# Fitting a minibinder to 5-hydroxyisourate hydrolase

How does a small helical protein grip a surface that is part oily and part polar? This site on 5-hydroxyisourate hydrolase from Pseudomonadota mixes hydrophobic side chains with hydroxyls, charges and exposed backbone. Covering the oily parts is generally favorable, but any polar group stripped of water needs a new partner.

The target sequence: MGSHTGRLTTHVLDTAHGKPGRGIAVHLYRQQADGRTLICSRLTNADGRCDQPLLEADAMENGTYELDFDIGSYFAALGTDLPEPAFLNIVTLRFAIADANAHYHVPLVCTPWSYSTYRGS

The starting binder, 68 residues long: QPDNAEGMYFVLKDAVDNPDKISPAMRDFLREMLDDLEKNGPFAFSLEGARREAFIAVFRRLRALLAQ

Computed backbone of the complex, before any changes:
């Protein structure tokens, strides 16, 4: 049961403006049978990262998770001309950790109209 | 399955086609992204034929651009 050596990190790139997504609210949830439970909330820093890993040590556990990114508020704050409601507002990435000793980097690359992710480490 | 590879192709292609839009912080992100895609290589190799060739070509072009 002890601490694990893996960690969970993220990174947001705003490809519409060619810069990191600074100041984006990120929420991490653990998926459970009857819904999801909030683990932590972060704001991305100037580099589009979180200042601390989203999970590390004894918090790293195998399971299913969701990351919510509030990119709608981000693009609106930049003065982007968006419809109401915006096409993308909260982007949710659902993923699994199968090896709590592995590094999981789960980034988001986004515009107001599209997003992509991939697994890094 | 193919949707994820195509989305990533578009991200790479957009960067190669619009080099003036790449800020220093975006260069850092893209370098890490290319490193991760290469490390988890099956992503690029799950494509076949012309689609695979196009992905590899744009990947190499972006590598070269970021090396400048």
């Amino acid at each position: 049961m002890g601490s694990h050596t893996g960690r969970l990190t993220t990174h947001v790139l705003d490809t519409a403006h060619g810069k990191p997504g600074r100041g984006i609210a990120v929420h991490l949830y653990r998926q459970q049978a009857d819904g999801r439970t909030l683990i932590c909330s972060r704001l991305t820093n100037a580099d589009g990262r979180c200042d601390q890993p989203l999970l590390e040590a004894d918090a790293m556990e195998n399971g299913t998770y969701e990351l919510d990114f509030d990119i709608g508020s981000y693009f609106a704050a930049l003065g982007t001309d968006l419809p109401e409601p915006a096409f993308l507002n909260i982007v949710t990435l659902r993923f699994a950790i199968a090896d709590a000793n592995a590094h999981y980097h789960v980034p988001l690359v986004c515009t107001p109209w599209s997003y992509s992710t991939y697994r890094g480490s | 399955q193919p949707d994820n590879a195509e989305g990533m192709y578009f991200v790479l292609k957009d960067a190669v086609d619009n080099p003036d839009k790449i800020s220093p912080a975006m260069r850092d992100f893209l370098r890490e992204m290319l490193d991760d895609l290469e490390k988890n290589g099956p992503f690029a190799f799950s494509l076949e034929g012309a689609r695979r060739e196009a992905f590899i070509a744009v990947f190499r072009r972006l590598r070269a651009l970021l090396a400048q």

All structures and binding outcomes here are computed, and none comes from an experiment. Each step makes swaps in the reference, the best binder so far, and they carry forward only where stated. Residues belong to the binder unless attributed to the target.

## The first helix and the loop after it

Q: Step 1 makes D14A and K21Y. D14 grazes target T15, while loop residue K21 hydrogen-bonds to that threonine's backbone. Is the pair expected to enhance or reduce affinity?

A: It is expected to reduce it greatly. No reliable bound arrangement emerges, so there are no contacts to show which swap is responsible.

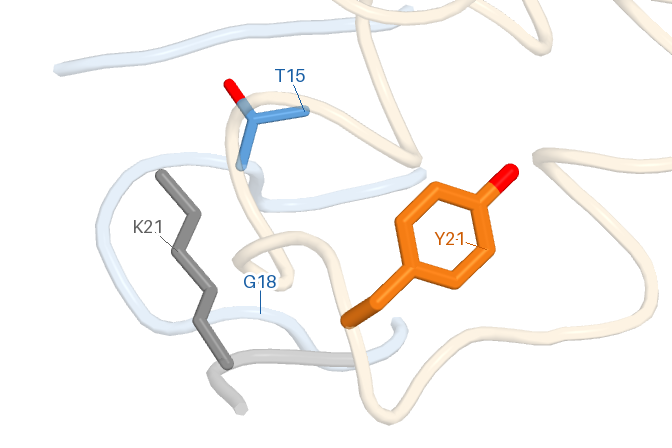
K21Y is overlaid on the reference pose near target T15 and G18, with the old side chain gray, the new one orange and target residues blue. Only one of the repeated predictions is pictured each time, with dashes for its possible hydrogen bonds; the text goes by what most predictions agree on, which may be fewer bonds.

Q: Step 2 combines V11Q, I22F and M26A. V11 rests on target V109, I22 has no steady partner, and M26 in helix 2 covers target L13 and G18. Are these tolerated without loss of affinity?

A: Yes, and predicted affinity even improves greatly, making this the reference. Q11 keeps the packing and hydrogen-bonds to target T15, F22 covers target T15 and G18, and A26 meets target K19. S23 gains a backbone-to-backbone hydrogen bond with target G18, and L30 reaches target L13. Removing methionine's bulk may let the binder settle closer, though no swap earns the credit alone.

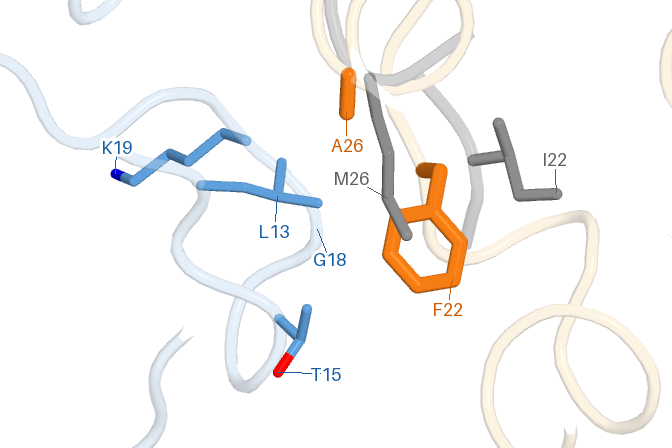
M26A and I22F are shown with target L13, T15, G18 and K19.

Q: Step 3 makes F10V and D14I in helix 1, where F10 has no lasting contact and D14 only brushes target T15. Before I order these swaps, do they hurt binding?

A: No, they are predicted to help, and both join the reference. I14 packs against target T15, plausibly suiting its methyl group better than a carboxylate does, and V10 skims target S114. N4 and the M8 backbone gain hydrogen bonds to target S116, and Q11 to target S114, while K21 loses its bond to target T15.

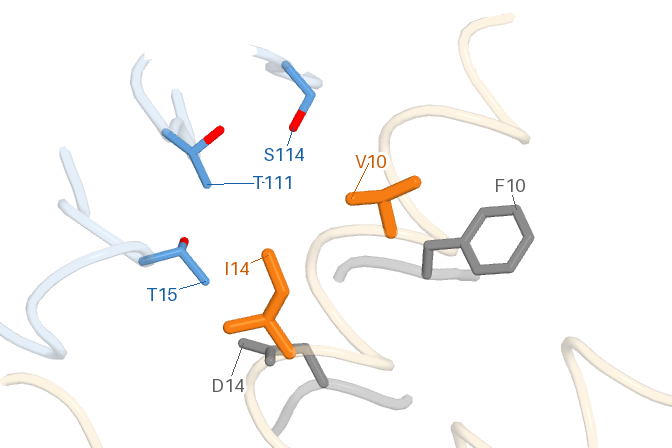
D14I and F10V appear beside target T15, T111 and S114.

## The second helix and its surroundings

Q: Step 4 makes A25E, A44V and E48S. A25 lies against target P20, while the other two occupy a loop without steady target contact. How does this variant bind compared with the reference?

A: It is predicted to bind much as the reference does. E25 still meets target P20, perhaps through its methylene groups, and the loop positions remain uninvolved.

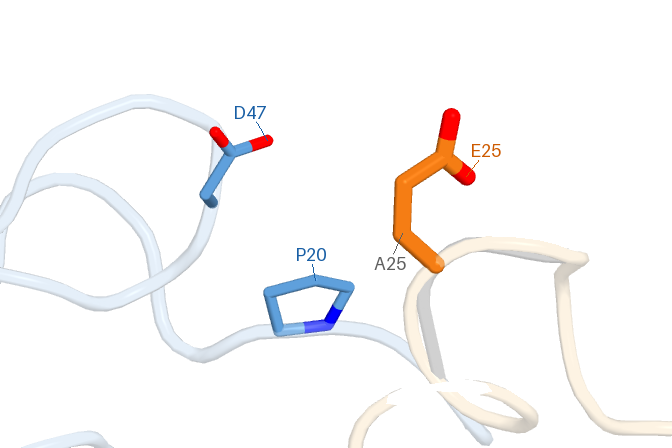
A25E is shown near target P20 and D47.

Q: Step 5 makes F22M and F29E. F22 covers target T15 and G18, and F29 in helix 2 sits on target strand residues H11, V12, L13 and V109. Does the pair hurt or help?

A: It hurts predicted binding badly. M22 keeps only target G18, E29 trades the strand patch for target P20, and K21 loses its packing against target H17. A charge probably suits this largely nonpolar patch poorly, although both swaps may contribute.

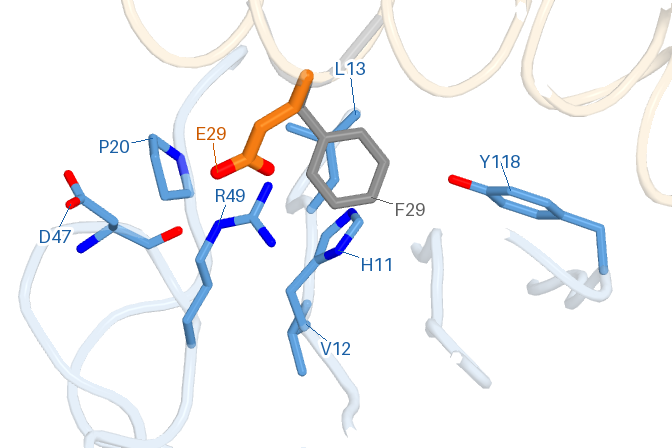
F29E appears among target H11, V12, L13 and P20.

Q: Step 6 makes I14S, F29Q and F45H. I14 leans on target T15, F29 covers the strand patch, and loop residue F45 has no steady contact. How well does the binder bind afterward?

A: Probably far less well. S14 scarcely reaches target T15. Q29 touches target H11, L13 and P20 and hydrogen-bonds to the backbone of target D47, but leaves target V12 and V109. The new bond seems not to repay the packing lost at both positions.

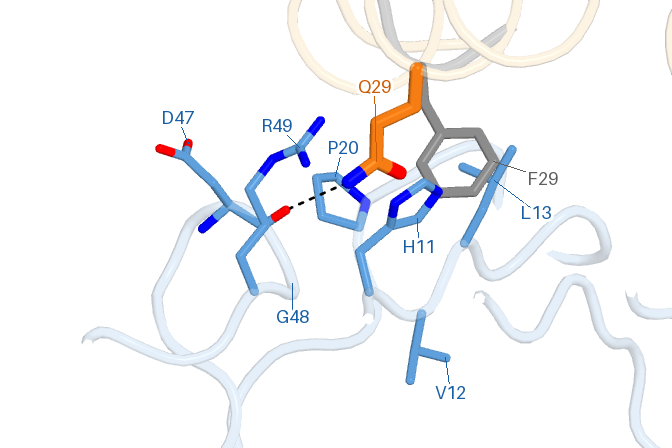
F29Q is shown with target H11, L13, P20 and D47.

## Along the target's strands and tail

Q: Step 7 makes N4Y, A26S and M33V. N4, in the opening loop, packs against and hydrogen-bonds to target S116. A26 touches target K19, and M33 target Y118. Should affinity rise or fall?

A: It is expected to do neither. Y4 loses the side-chain bond, keeps the backbone one and adds packing with target T117. S26 bonds to the backbone of target G18, V33 still meets target Y118, and M8 reaches target V109. Gains and losses may cancel.

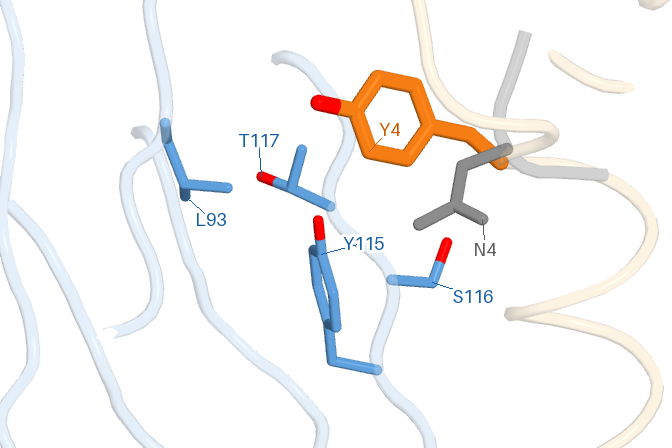
N4Y appears beside target Y115, S116 and T117.

Q: Step 8 makes M8T, F29V and L37W. M8 lies on target S116 and Y118, F29 on the strand patch, and L37 on target Y118. Are these swaps tolerated?

A: No, much predicted affinity is lost. T8 hydrogen-bonds to target S116 but gives up methionine's packing, and V29 reaches only target H11 and L13. W37 stays on target Y118, and M33 picks up target V109. The shorter side chains at 8 and 29 may leave the interface underfilled.

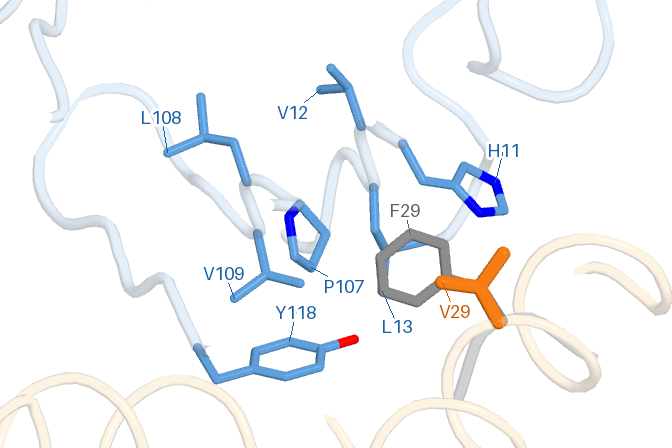
F29V is shown with target H11, V12, L13 and V109.

Q: Step 9 makes Q11P, E32M and F45Y. Q11 bonds to target T15 and S114 while resting on target V109, E32 forms a salt bridge with target R49, and F45 has no regular partner. Before I order this variant, does binding suffer?

A: Yes, modelled binding suffers severely. P11 keeps only the packing, M32 lies against target R49 and H105 without a charge pair, and Y45 stays uninvolved. N4 and F29 gain some packing, but hydrogen bonds to target S116 and S121 disappear. Proline may distort helix 1, and the missing salt bridge could add to the cost.

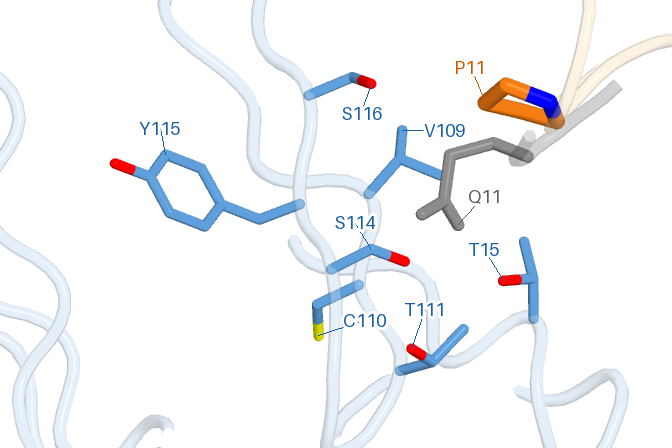
Q11P appears near target T15, V109 and S114.

Q: Step 10 makes M33K and D36E in helix 2. Both old residues touch target Y118, and D36 also meets target G120 and hydrogen-bonds to target S121. How does the variant compare with the reference?

A: It is predicted to bind far more weakly, with no dependable pose. A charge beside the tyrosine ring or an overlong acid could be responsible, but no contacts settle the matter.

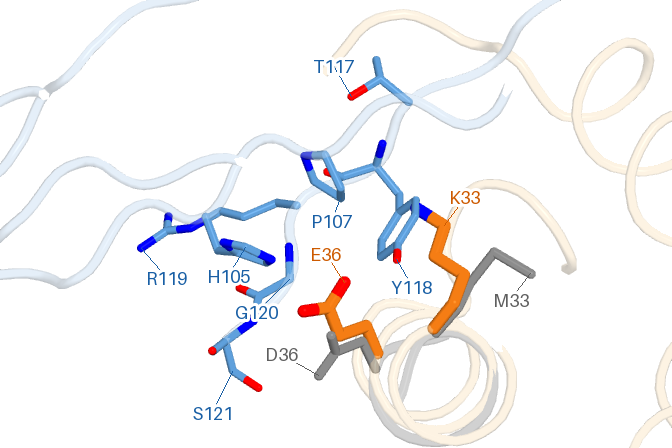
D36E and M33K are overlaid on the reference pose near target Y118, G120 and S121.

## Between the periphery and the center

Q: Step 11 makes D3S in the opening loop and I56D in helix 3, where neither old residue consistently touches the target. Do they hurt or help?

A: Neither, by prediction. The new residues also lack steady contacts, which probably explains the indifference.

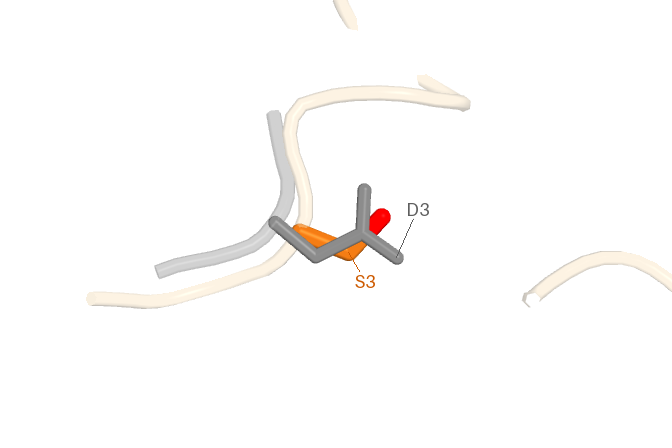
D3S is shown with no target residue close enough to draw.

Q: Step 12 makes M8K and F29H. M8 packs against target S116 and Y118, and F29 against the strand patch. How well does this binder bind?

A: Probably far less well than before. No trustworthy pose is found, so blaming the exchange of nonpolar side chains for polar ones remains an inference.

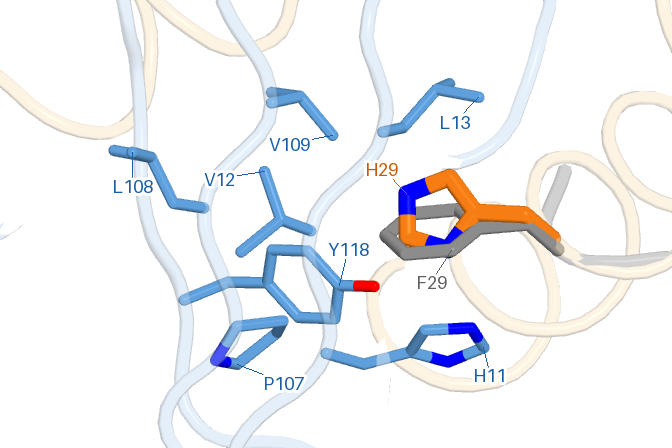
F29H is overlaid on the reference pose near target H11, V12, L13 and V109.

Q: Step 13 makes A26G and K39R in helix 2. A26 contacts target K19, and K39 just reaches target S121. Is the pair expected to enhance or reduce affinity?

A: It is expected to do neither. G26 only brushes target L13, G18, K19 and P20, while R39 hydrogen-bonds to target S121. Alanine's methyl group may matter little, or the new bond may offset its loss.

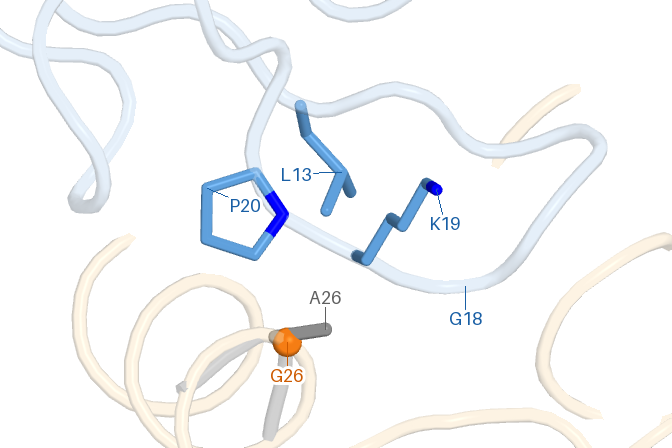
A26G appears with target L13, G18, K19 and P20.

Q: Step 14 makes A25G, A26F and F29H. The old residues rest on target P20, target K19 and the strand patch, respectively. Does affinity survive?

A: No, computed affinity falls sharply. G25 hardly reaches target P20, and F26 spreads over target L13, T15, G18 and K19. H29 hydrogen-bonds to target D47 and R49 but leaves target V12 and V109. F22 loses target T15, K21 its packing with target H17, and N4 a bond to target S116. Crowding at 26 and poorer coverage of the strands are both plausible causes.

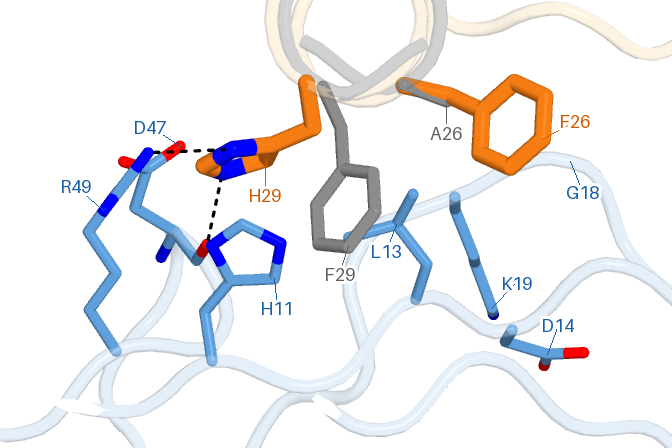
F29H and A26F are shown with target H11, L13, K19, D47 and R49.

## The ends of the interface

Q: Step 15 makes N40H and F45W. N40, late in helix 2, grazes target R119, and F45 has no stable contact. Before these go on the order sheet, do they hurt binding?

A: No, they are predicted to be essentially neutral. H40 skims target R119, G120 and S121, W45 finds no partner, and N4 loses a bond to target S116. Both swapped positions seem too peripheral to matter much.

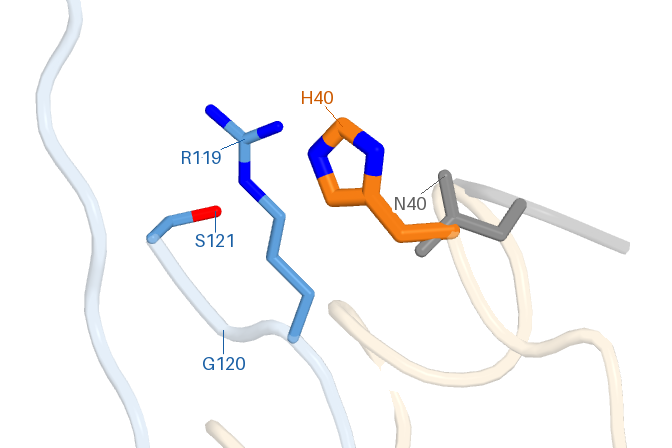
N40H appears beside target R119, G120 and S121.

Q: Step 16 makes N4Q and G7A. N4 packs against and bonds to target S116, while G7 in helix 1 lightly touches target Y115 and S116. How does binding compare with the reference?

A: Predicted binding is about the same. Q4 merely brushes target S116, A7 keeps glycine's light contacts, and D36 loses a hydrogen bond to target S121. The lost bonds therefore seem to contribute little.

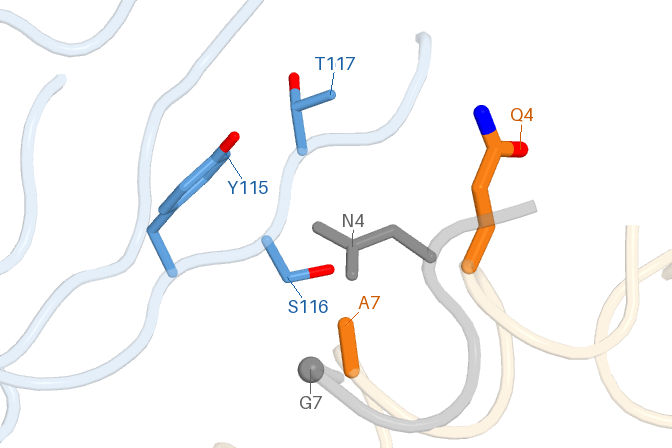
N4Q and G7A are shown with target Y115, S116 and T117.

## What this target wants

The best design is the reference from step 3, carrying F10V, V11Q, D14I, I22F and M26A. It is predicted to bind far better than the start, with a confidently modelled interface.

Its sequence: QPDNAEGMYVQLKIAVDNPDKFSPAARDFLREMLDDLEKNGPFAFSLEGARREAFIAVFRRLRALLAQ

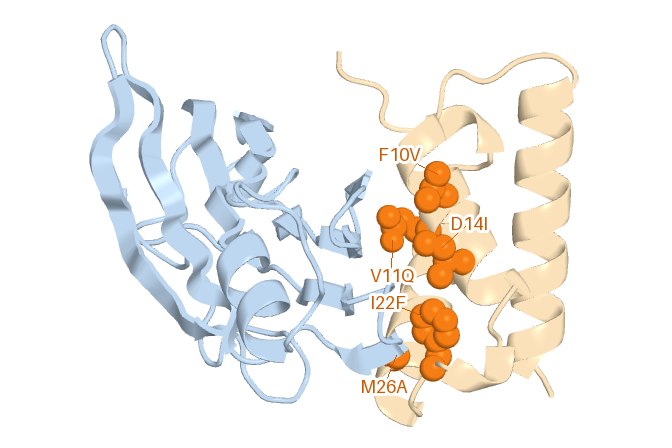
The whole final complex shows the target in pale blue, the binder in pale orange and side chains that differ from the start as orange spheres.

The predictions favor phenylalanine at 29, covering target H11, V12, L13 and V109, with L30 alongside. Every variant replacing it fares far worse, though each carries other swaps too. They also favor nonpolar side chains at 8, 33 and 37 around target Y118, and at 14 and 22 against target T15. Position 26 appears to suit a small residue such as alanine, serine or glycine.

The favored polar contacts border this packing: Q11 with target T15 and S114, K21 and S23 with the backbone of target A16 and G18, E32 with target R49, and D36 with the target's tail. Positions 3, 4, 39, 40, 44, 45, 48 and 56 look more forgiving.

The predictions argue against polar or smaller residues at 29, lysine at 8 or 33, proline at 11 and bulk at 26. Above all, they disfavor giving up packing on the strands in exchange for extra hydrogen bonds.